# Shaping a minibinder for a Brevundimonas DUF1311 protein

The target is a DUF1311 domain-containing protein from Brevundimonas, and the sequence here may cover just one domain of it. Its binding site is a mostly helical surface where aromatic and small hydrophobic side chains sit among charged ones.

Target sequence: MILSLVLALTAGPIAVQDRSDAYFSCQSQSKGAGLQACLDNALANEDRFLNAAYRAARQGLDRAETLQLRDRQRAWIRARDAACDSRAADQSDPALARAARTDCLLTWTAERNLWLENTYLTGSRK

The starting minibinder, 82 residues long: MSRRERELREVLKLEDEFLEAVAEGSPDAEIIYFKLVANIKKYFKDSDDEEARILKKLLQTYRKKFMAYLNKNGPDDYYDFD

The predicted pose of the binder on its target:
């Protein structure tokens, strides 16, 4: 299988852009008409991963730490929603506004998943 | 056995457990997935650029299998932080 290989983690930051790599992938695959549906599916998958990462992160935490993480996630959701509403408001075309909002949500959620993994799921917390 | 050999054995063990759990639809697949990812990252943390590229592809492969598992077996209606 795949396991004979040896590597380091080198998730260096990708240059920030207005739109994600997933956006461009969806755009190319969808030939325009299915862009929004492709983005919605990508976001749904990232949200499902967020749920899984959050459940896993909690298993190593005591009660106080669990409540702290819950409160951090609540604040993060509010910040994400506000930022992505603002991103949508920058677009005058309603279809482009919706796509920009969904792409923003996807980007924020993907970054949050990495944060959960790096903060709680490194194996260091055991 | 060296520290690096123990780490590799753990990665290989976790891979086998993960693939089996996914194939069976076991609820354990989620915990095993995150343990597998953490142990892969630990084993490879001092690797060169070529190894980093291979690791990225390896992690992407496991994530795809895990997402397929979640889509089939892991409905979560709610965050408790909503």

All structures and shifts in binding described here are computed, and none has been checked by experiment. Each trial alters the parent sequence, meaning the best design so far. Changes are always in the binder, and target residues are marked as such.

## Trial 1: L12->E, E30->R, K41->L and R53->Y

On the binder's second helix, E30 forms a salt bridge with the target's R55 and leans on its A52, while K41 pairs with the target's E117. L12, in the first helix, and R53, in the third, have no lasting contact.

The variant is predicted to bind far worse and is dropped. No reliable binding arrangement emerges. Removing both salt bridges and placing arginine beside arginine may contribute, but the changes cannot be judged separately.

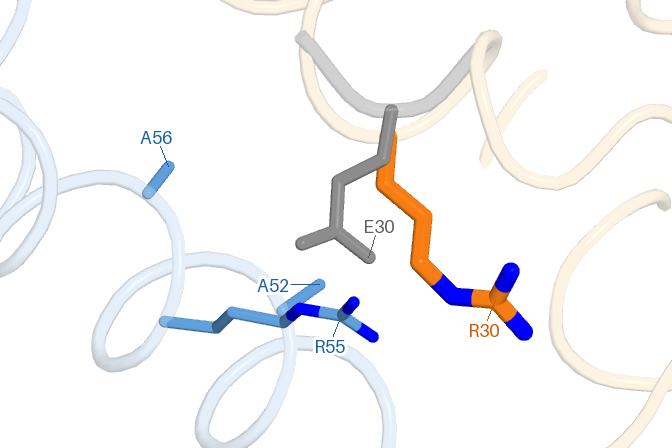
E30->R near the target's A52, R55 and A56, with the old side chain in gray, the new one in orange and target residues in blue. Here and below, any dashes link polar atoms that lie close in one sampled model; the discussion ignores those that don't recur across predictions.

## Trial 2: L12->F, E30->P, L55->Y and L58->I

Of these binder residues, only E30 engages the target, at A52 and R55. The leucines lie in the first and third helices.

This combination comes out behind in the prediction, so the parent sequence stays. None of the new side chains holds a contact, the binder shifts, and K41 loses the target's E117. Proline may distort the second helix, though the leucine replacements could also disturb the fold.

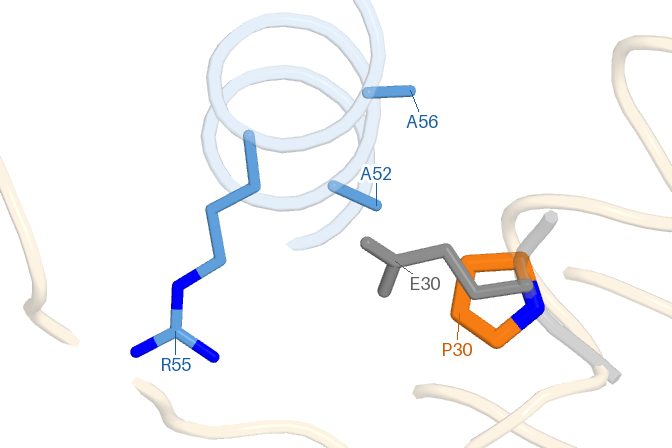
E30->P with the target's A52, R55 and A56.

## Trial 3: F34->Y

F34, on the second helix, nestles among the target's F49, A52, A53, A56, E117 and L121. The change adds only a hydroxyl.

The calculation strongly disfavors it, and F34 stays. Tyrosine hydrogen-bonds to the backbone of the target's A53 but loses its F49, and the binder moves. This largely nonpolar pocket probably cannot take the hydroxyl without displacing the ring.

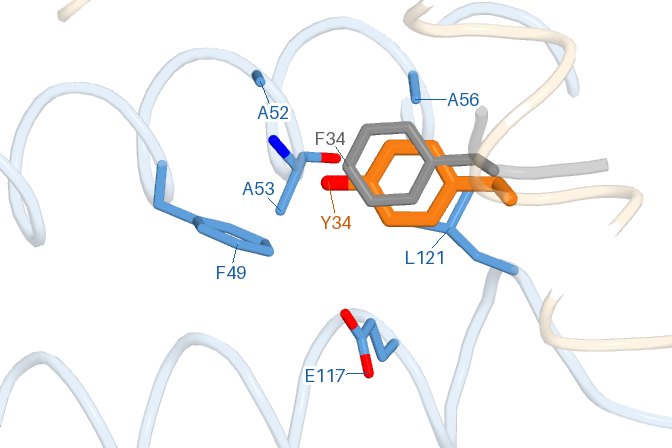
F34->Y among the target's F49, A52, A53, A56, E117 and L121.

## Trial 4: E15->R, T61->A, M67->I and G74->A

M67, on the third helix, rests against the target's N45 and F49. E15, on the first, grazes the target's M1 and I2. Helical T61 and loop residue G74 have no regular partner.

The variant is predicted to bind better and becomes the parent sequence. I67 keeps the target's N45, A74 brushes its R48, and R15 and A61 hold no contact. As the binder resettles, L70 reaches the target's F49, N71 hydrogen-bonds to its N45, and the backbone of D80 bonds to its N51. No single change can take the credit, but K41's salt bridge disappears, suggesting it is dispensable.

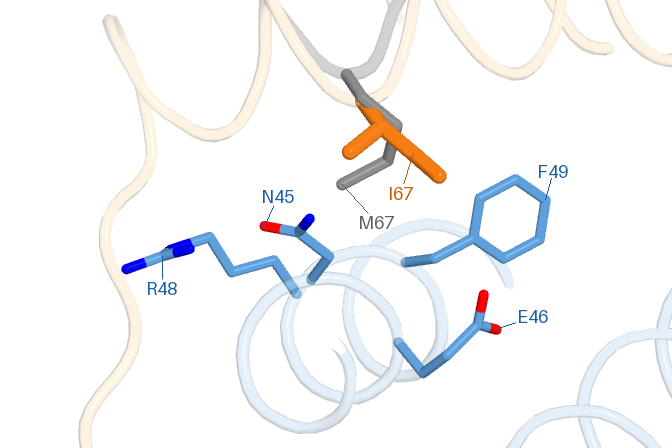
M67->I beside the target's N45, E46, R48 and F49.

## Trial 5: E30->N, Y33->L, R63->E and I67->E

E30 and R63 form salt bridges with the target's R55 and E46, respectively. Y33 and R63 lie against the target's F49, and I67 touches its N45.

The result is expected to be a much weaker binder and is set aside. All the changed positions lose contact, and in the shifted complex F66 also leaves the target's F49 and A52. Lost packing and new negative charge near the target's E46 are both plausible causes.

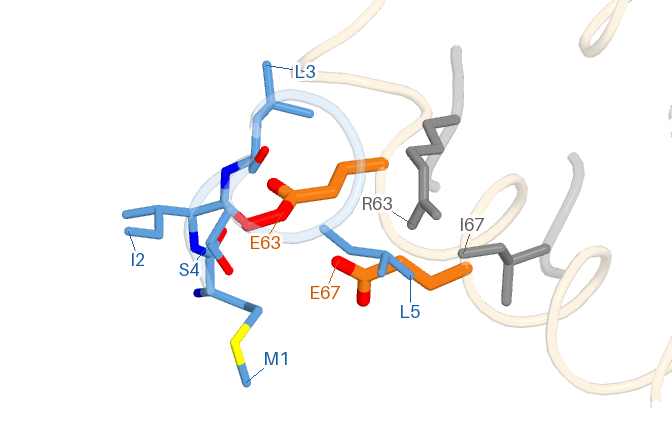
R63->E and I67->E, with the old binder overlaid on the new pose and the target's M1, I2, L3, S4 and L5 drawn.

## Trial 6: Y33->L, F66->T, N71->T and Y79->N

Y33 and F66 both press on the target's F49, and N71 hydrogen-bonds to its N45 and R48. In the binder's tail, Y79 lies against the target's L50 and I77 and hydrogen-bonds to its D47 and R80.

This set falls far behind in the prediction and is discarded. The complex has no dependable geometry, perhaps because aromatic rings vanish from both the helices and the tail at once.

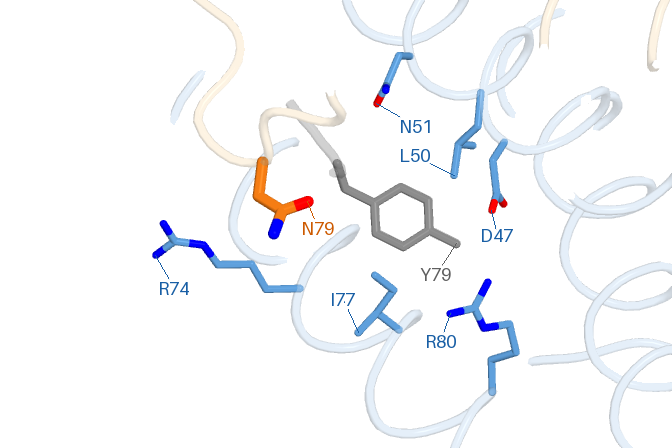
Y79->N, with the variant overlaid on the earlier design's pose, near the target's D47, L50, N51, R74, I77 and R80.

## Trial 7: A74->S

A74, in the loop after the third helix, only skims the target's R48.

Predicted binding is essentially unchanged, so alanine stays. Serine lightly touches the target's R48 and R55 without a hydrogen bond. Either small side chain seems to suit this edge position.

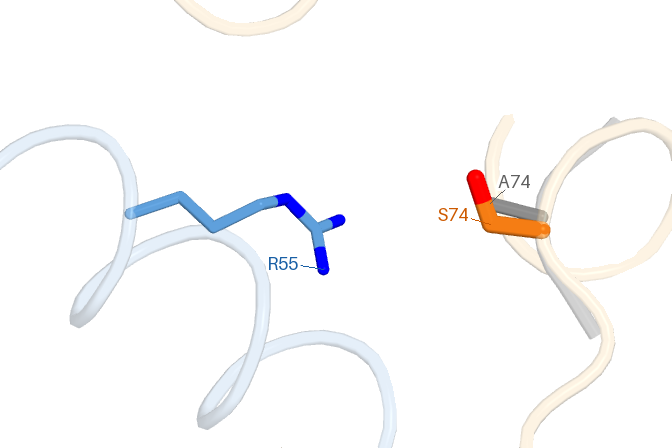
A74->S near the target's R55.

## Trial 8: N71->L

N71, late in the third helix, hydrogen-bonds to the target's N45 and R48. Leucine is similar in size but nonpolar.

The variant is predicted to bind much worse and is not kept. L71 still lies against the target's R48, but its side chain cannot hydrogen-bond. Elsewhere, L70 loses the target's F49 and F81 loses its I77. New backbone bonds to the target's R48 apparently do not compensate, suggesting that this polar spot suits an amide better than a hydrocarbon.

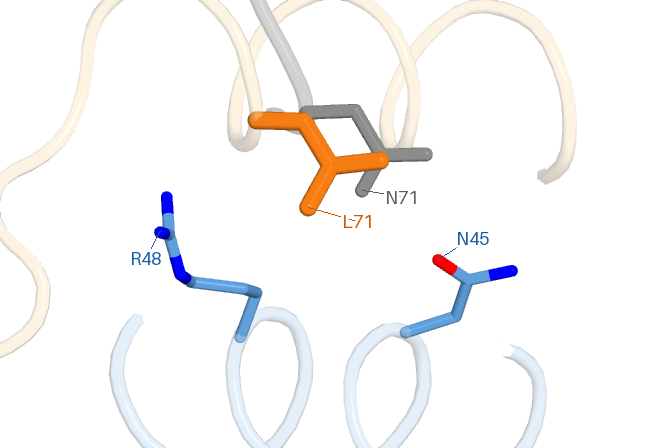
N71->L beside the target's N45 and R48.

## Trial 9: Y33->V

Y33 extends from the second helix to meet the ring of the target's F49.

Valine is heavily disfavored by the calculation, and tyrosine remains. V33 makes no stable contact and the binder shifts, with I67 now touching the target's F49. Valine is probably too short to replace the ring and is also less suited to a helix. Leucine likewise lost this contact in trial 5, though alongside other changes.

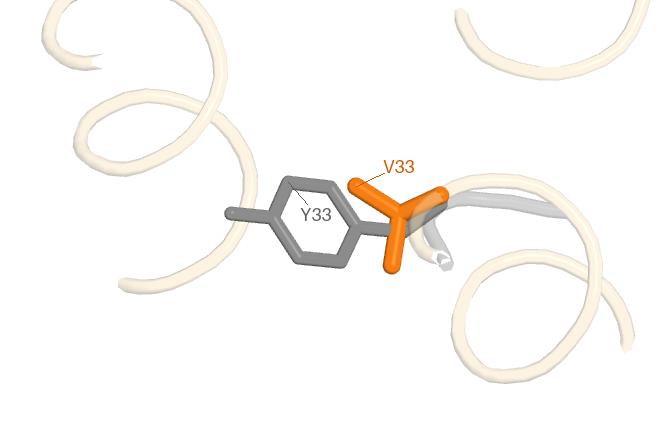
Y33->V, with the old binder overlaid on the new pose and no target residue near enough to draw.

## Trial 10: Y79->R

In the tail, Y79 covers the target's D47, L50 and I77 and hydrogen-bonds to its D47 and R80.

The two versions come out about level in the prediction, and Y79 is retained. Arginine gives up the hydrophobic packing but forms a salt bridge with the target's D47 and a hydrogen bond to its N51. Neighboring tail contacts rearrange too. This mixed surface seems to offer polar partners that offset the missing ring.

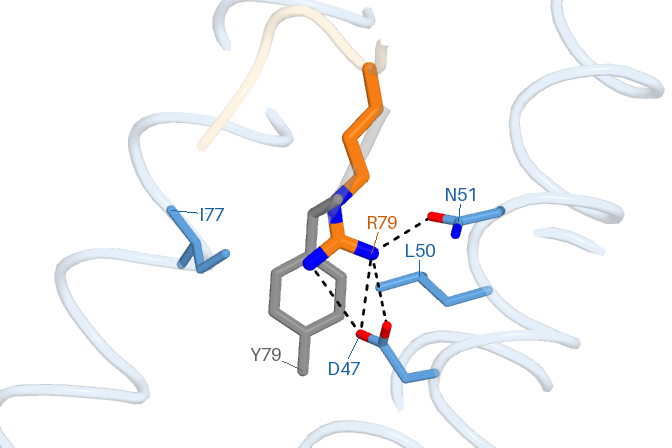
Y79->R, with the old binder overlaid on the new pose, near the target's D47, L50, N51 and I77.

## Trial 11: N73->Y

N73 sits at the end of the third helix with no persistent target contact.

The calculation shows no real preference, so the parent sequence stands. Tyrosine finds no partner either, and its extra surface presumably goes unused.

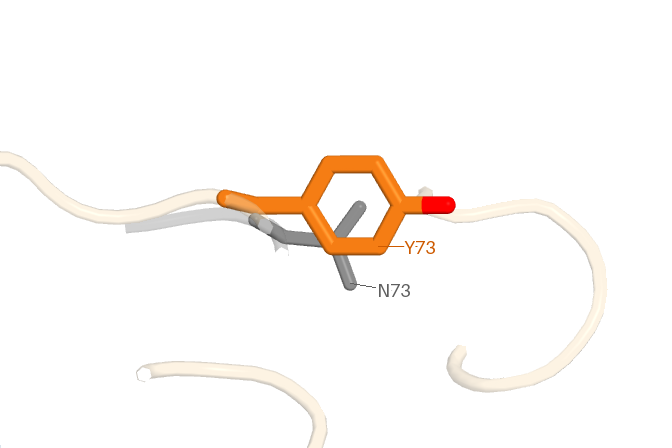
N73->Y, with no target residue close enough to draw.

## Trial 12: K45->D, R63->H, L70->D and Y79->M

Loop residue K45 has no regular contact. R63 pairs with the target's E46 and touches its F49, L70 lies across its R48, F49 and A52, and Y79 meets its D47, L50, I77 and R80.

A far weaker binder is expected, and the changes are dropped. No trustworthy complex is predicted. Putting aspartate against a hydrophobic patch is one suspect, but histidine may also give up the R63 salt bridge, and the effects are entangled.

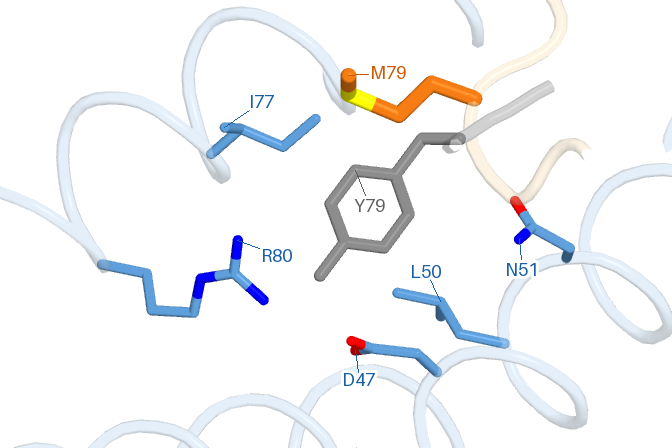
Y79->M near the target's D47, L50, N51, I77 and R80.

## Trial 13: E30->V

E30 touches the target's A52 and pairs with its R55. Here it changes alone, to an uncharged residue.

The variant is predicted to bind about as well, and E30 stays. Valine keeps the contact with the target's A52, while I31 picks up its A56 and V37 its T122. F34 and F66 lose the target's A52. The salt bridge appears optional, so its loss alone is unlikely to explain trials 1, 2 or 5.

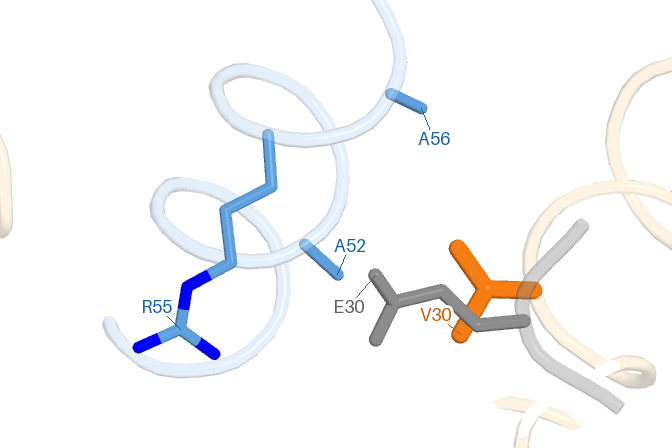
E30->V with the target's A52, R55 and A56.

## Trial 14: E30->S

The same glutamate, facing the target's A52 and R55, now becomes small and polar.

Predicted binding hardly moves, leaving the parent sequence in place. Serine just grazes the target's A52, and I31 reaches its A56. With both valine and serine tolerated, neither charge nor bulk seems necessary here.

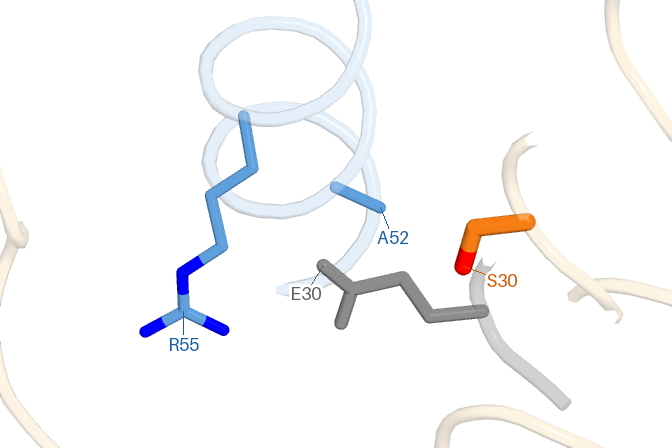
E30->S beside the target's A52 and R55.

## Trial 15: L70->A

L70, on the third helix, spans the target's R48, F49 and A52.

Alanine comes out far behind in the prediction and is not adopted. It reaches only the target's R48. The binder shifts, D80 loses the target's N51 and R55, and the first helix picks up contacts near the target's N-terminus. Leucine's length probably fills the space beside the target's F49 and A52 and helps seat the helix.

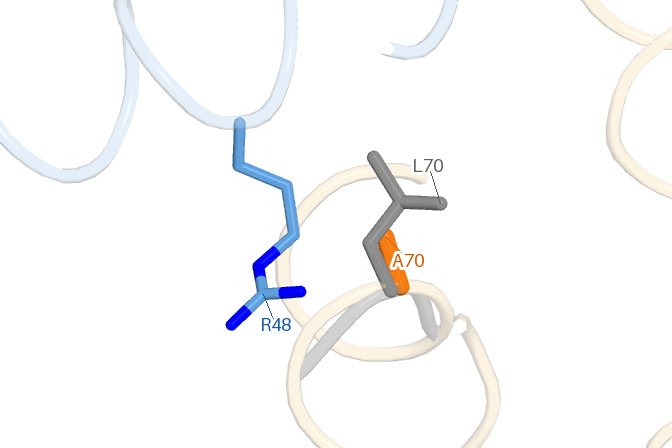
L70->A, with the old binder overlaid on the new pose, beside the target's R48.

## Trial 16: K45->R, L70->V, Y78->F and F81->L

K45 has no steady partner, while L70 covers the target's R48, F49 and A52. In the tail, Y78's backbone bonds to the target's N51, and F81 sits among its L50, Y54, Q73 and I77.

The calculation disfavors this variant by a wide margin, and it is left behind. V70, like alanine before it, reaches only the target's R48. F78 scarcely meets the target's N51, L81 loses its L50 and I77, and the binder moves. Smaller side chains at 70 and 81 may leave gaps, but their shares cannot be separated.

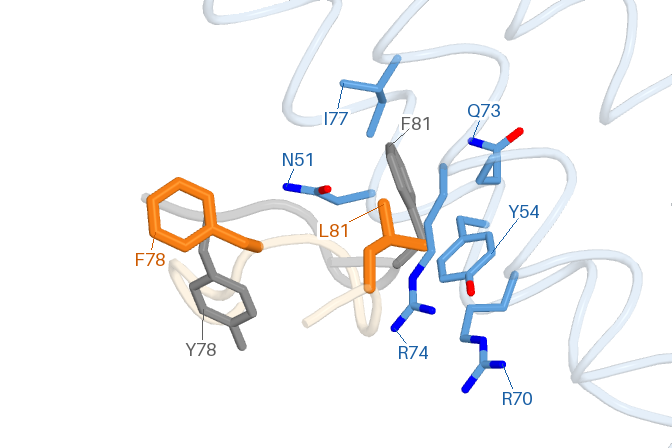
F81->L and Y78->F, with the old binder overlaid on the new pose, near the target's N51, Y54, R70, Q73, R74 and I77.

## Trial 17: D77->T

D77 lies in the tail and has no lasting contact with the target.

Threonine is predicted to bind better, and this variant becomes the parent sequence. T77 settles against the target's A44, D47 and R48. The backbones of P75 and D76 gain hydrogen bonds to the target's R48 and N51, respectively, while D80 releases the target's N51 and R55. Removing a negative charge near the target's D47 probably lets this stretch lie closer, with threonine's methyl group adding packing.

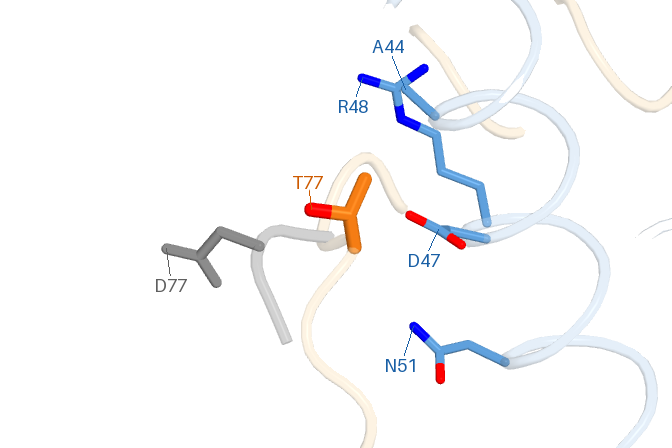
D77->T, with the old binder overlaid on the new pose, near the target's A44, D47, R48 and N51.

## Trial 18: L8->M

L8 belongs to the first helix and does not consistently touch the target.

The prediction is about even, so leucine stays. Methionine makes no lasting contact either, as fits a conservative swap outside the interface.

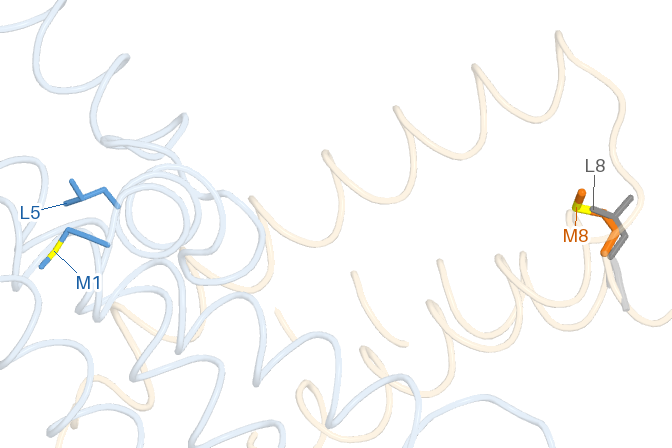
L8->M near the target's M1 and L5.

## What this target wants from a binder

The best design overall comes from trial 17 and carries E15->R, T61->A, M67->I, G74->A and D77->T. It is predicted to bind far better than the starting design, with a confidently modelled interface.

Final sequence: MSRRERELREVLKLRDEFLEAVAEGSPDAEIIYFKLVANIKKYFKDSDDEEARILKKLLQAYRKKFIAYLNKNAPDTYYDFD

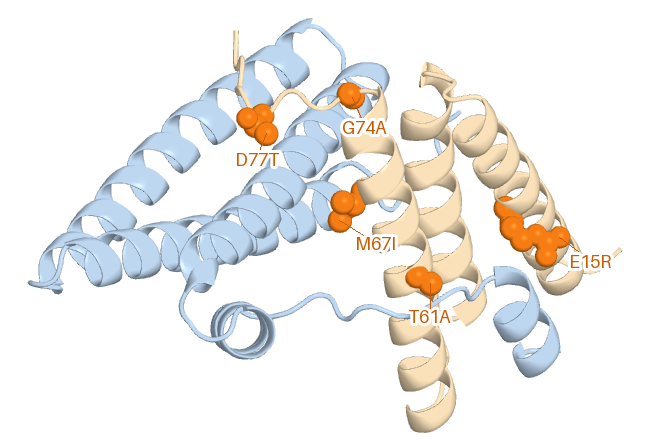
The whole final complex, with the target in pale blue, the binder in pale orange and side chains that differ from the start as orange spheres.

The predictions favor large hydrophobic side chains around the target's F49 and A52: phenylalanine at binder position 34, tyrosine at 33 and leucine at 70. F66 and R63 complete this patch, with R63 also pairing with the target's E46, though neither was changed alone. Asparagine is favored over leucine at 71. Its hydrogen bonds are absent from the final model, however, so they may not be the whole explanation.

In the tail, the predictions favor small, uncharged threonine over aspartate at 77, with nearby backbone groups bonding to the target's R48 and N51. Position 79 accepts tyrosine or arginine beside the target's D47. F81 covers the target's L50, Y54 and I77, although its own contribution was never isolated.

Positions 8, 30, 73 and 74 tolerate the single changes tried, and the salt bridges from E30 and K41 appear optional. The clearest things to avoid, according to the predictions, are a hydroxyl on the ring at 34, short side chains at 33 or 70, and leucine in place of the amide at 71.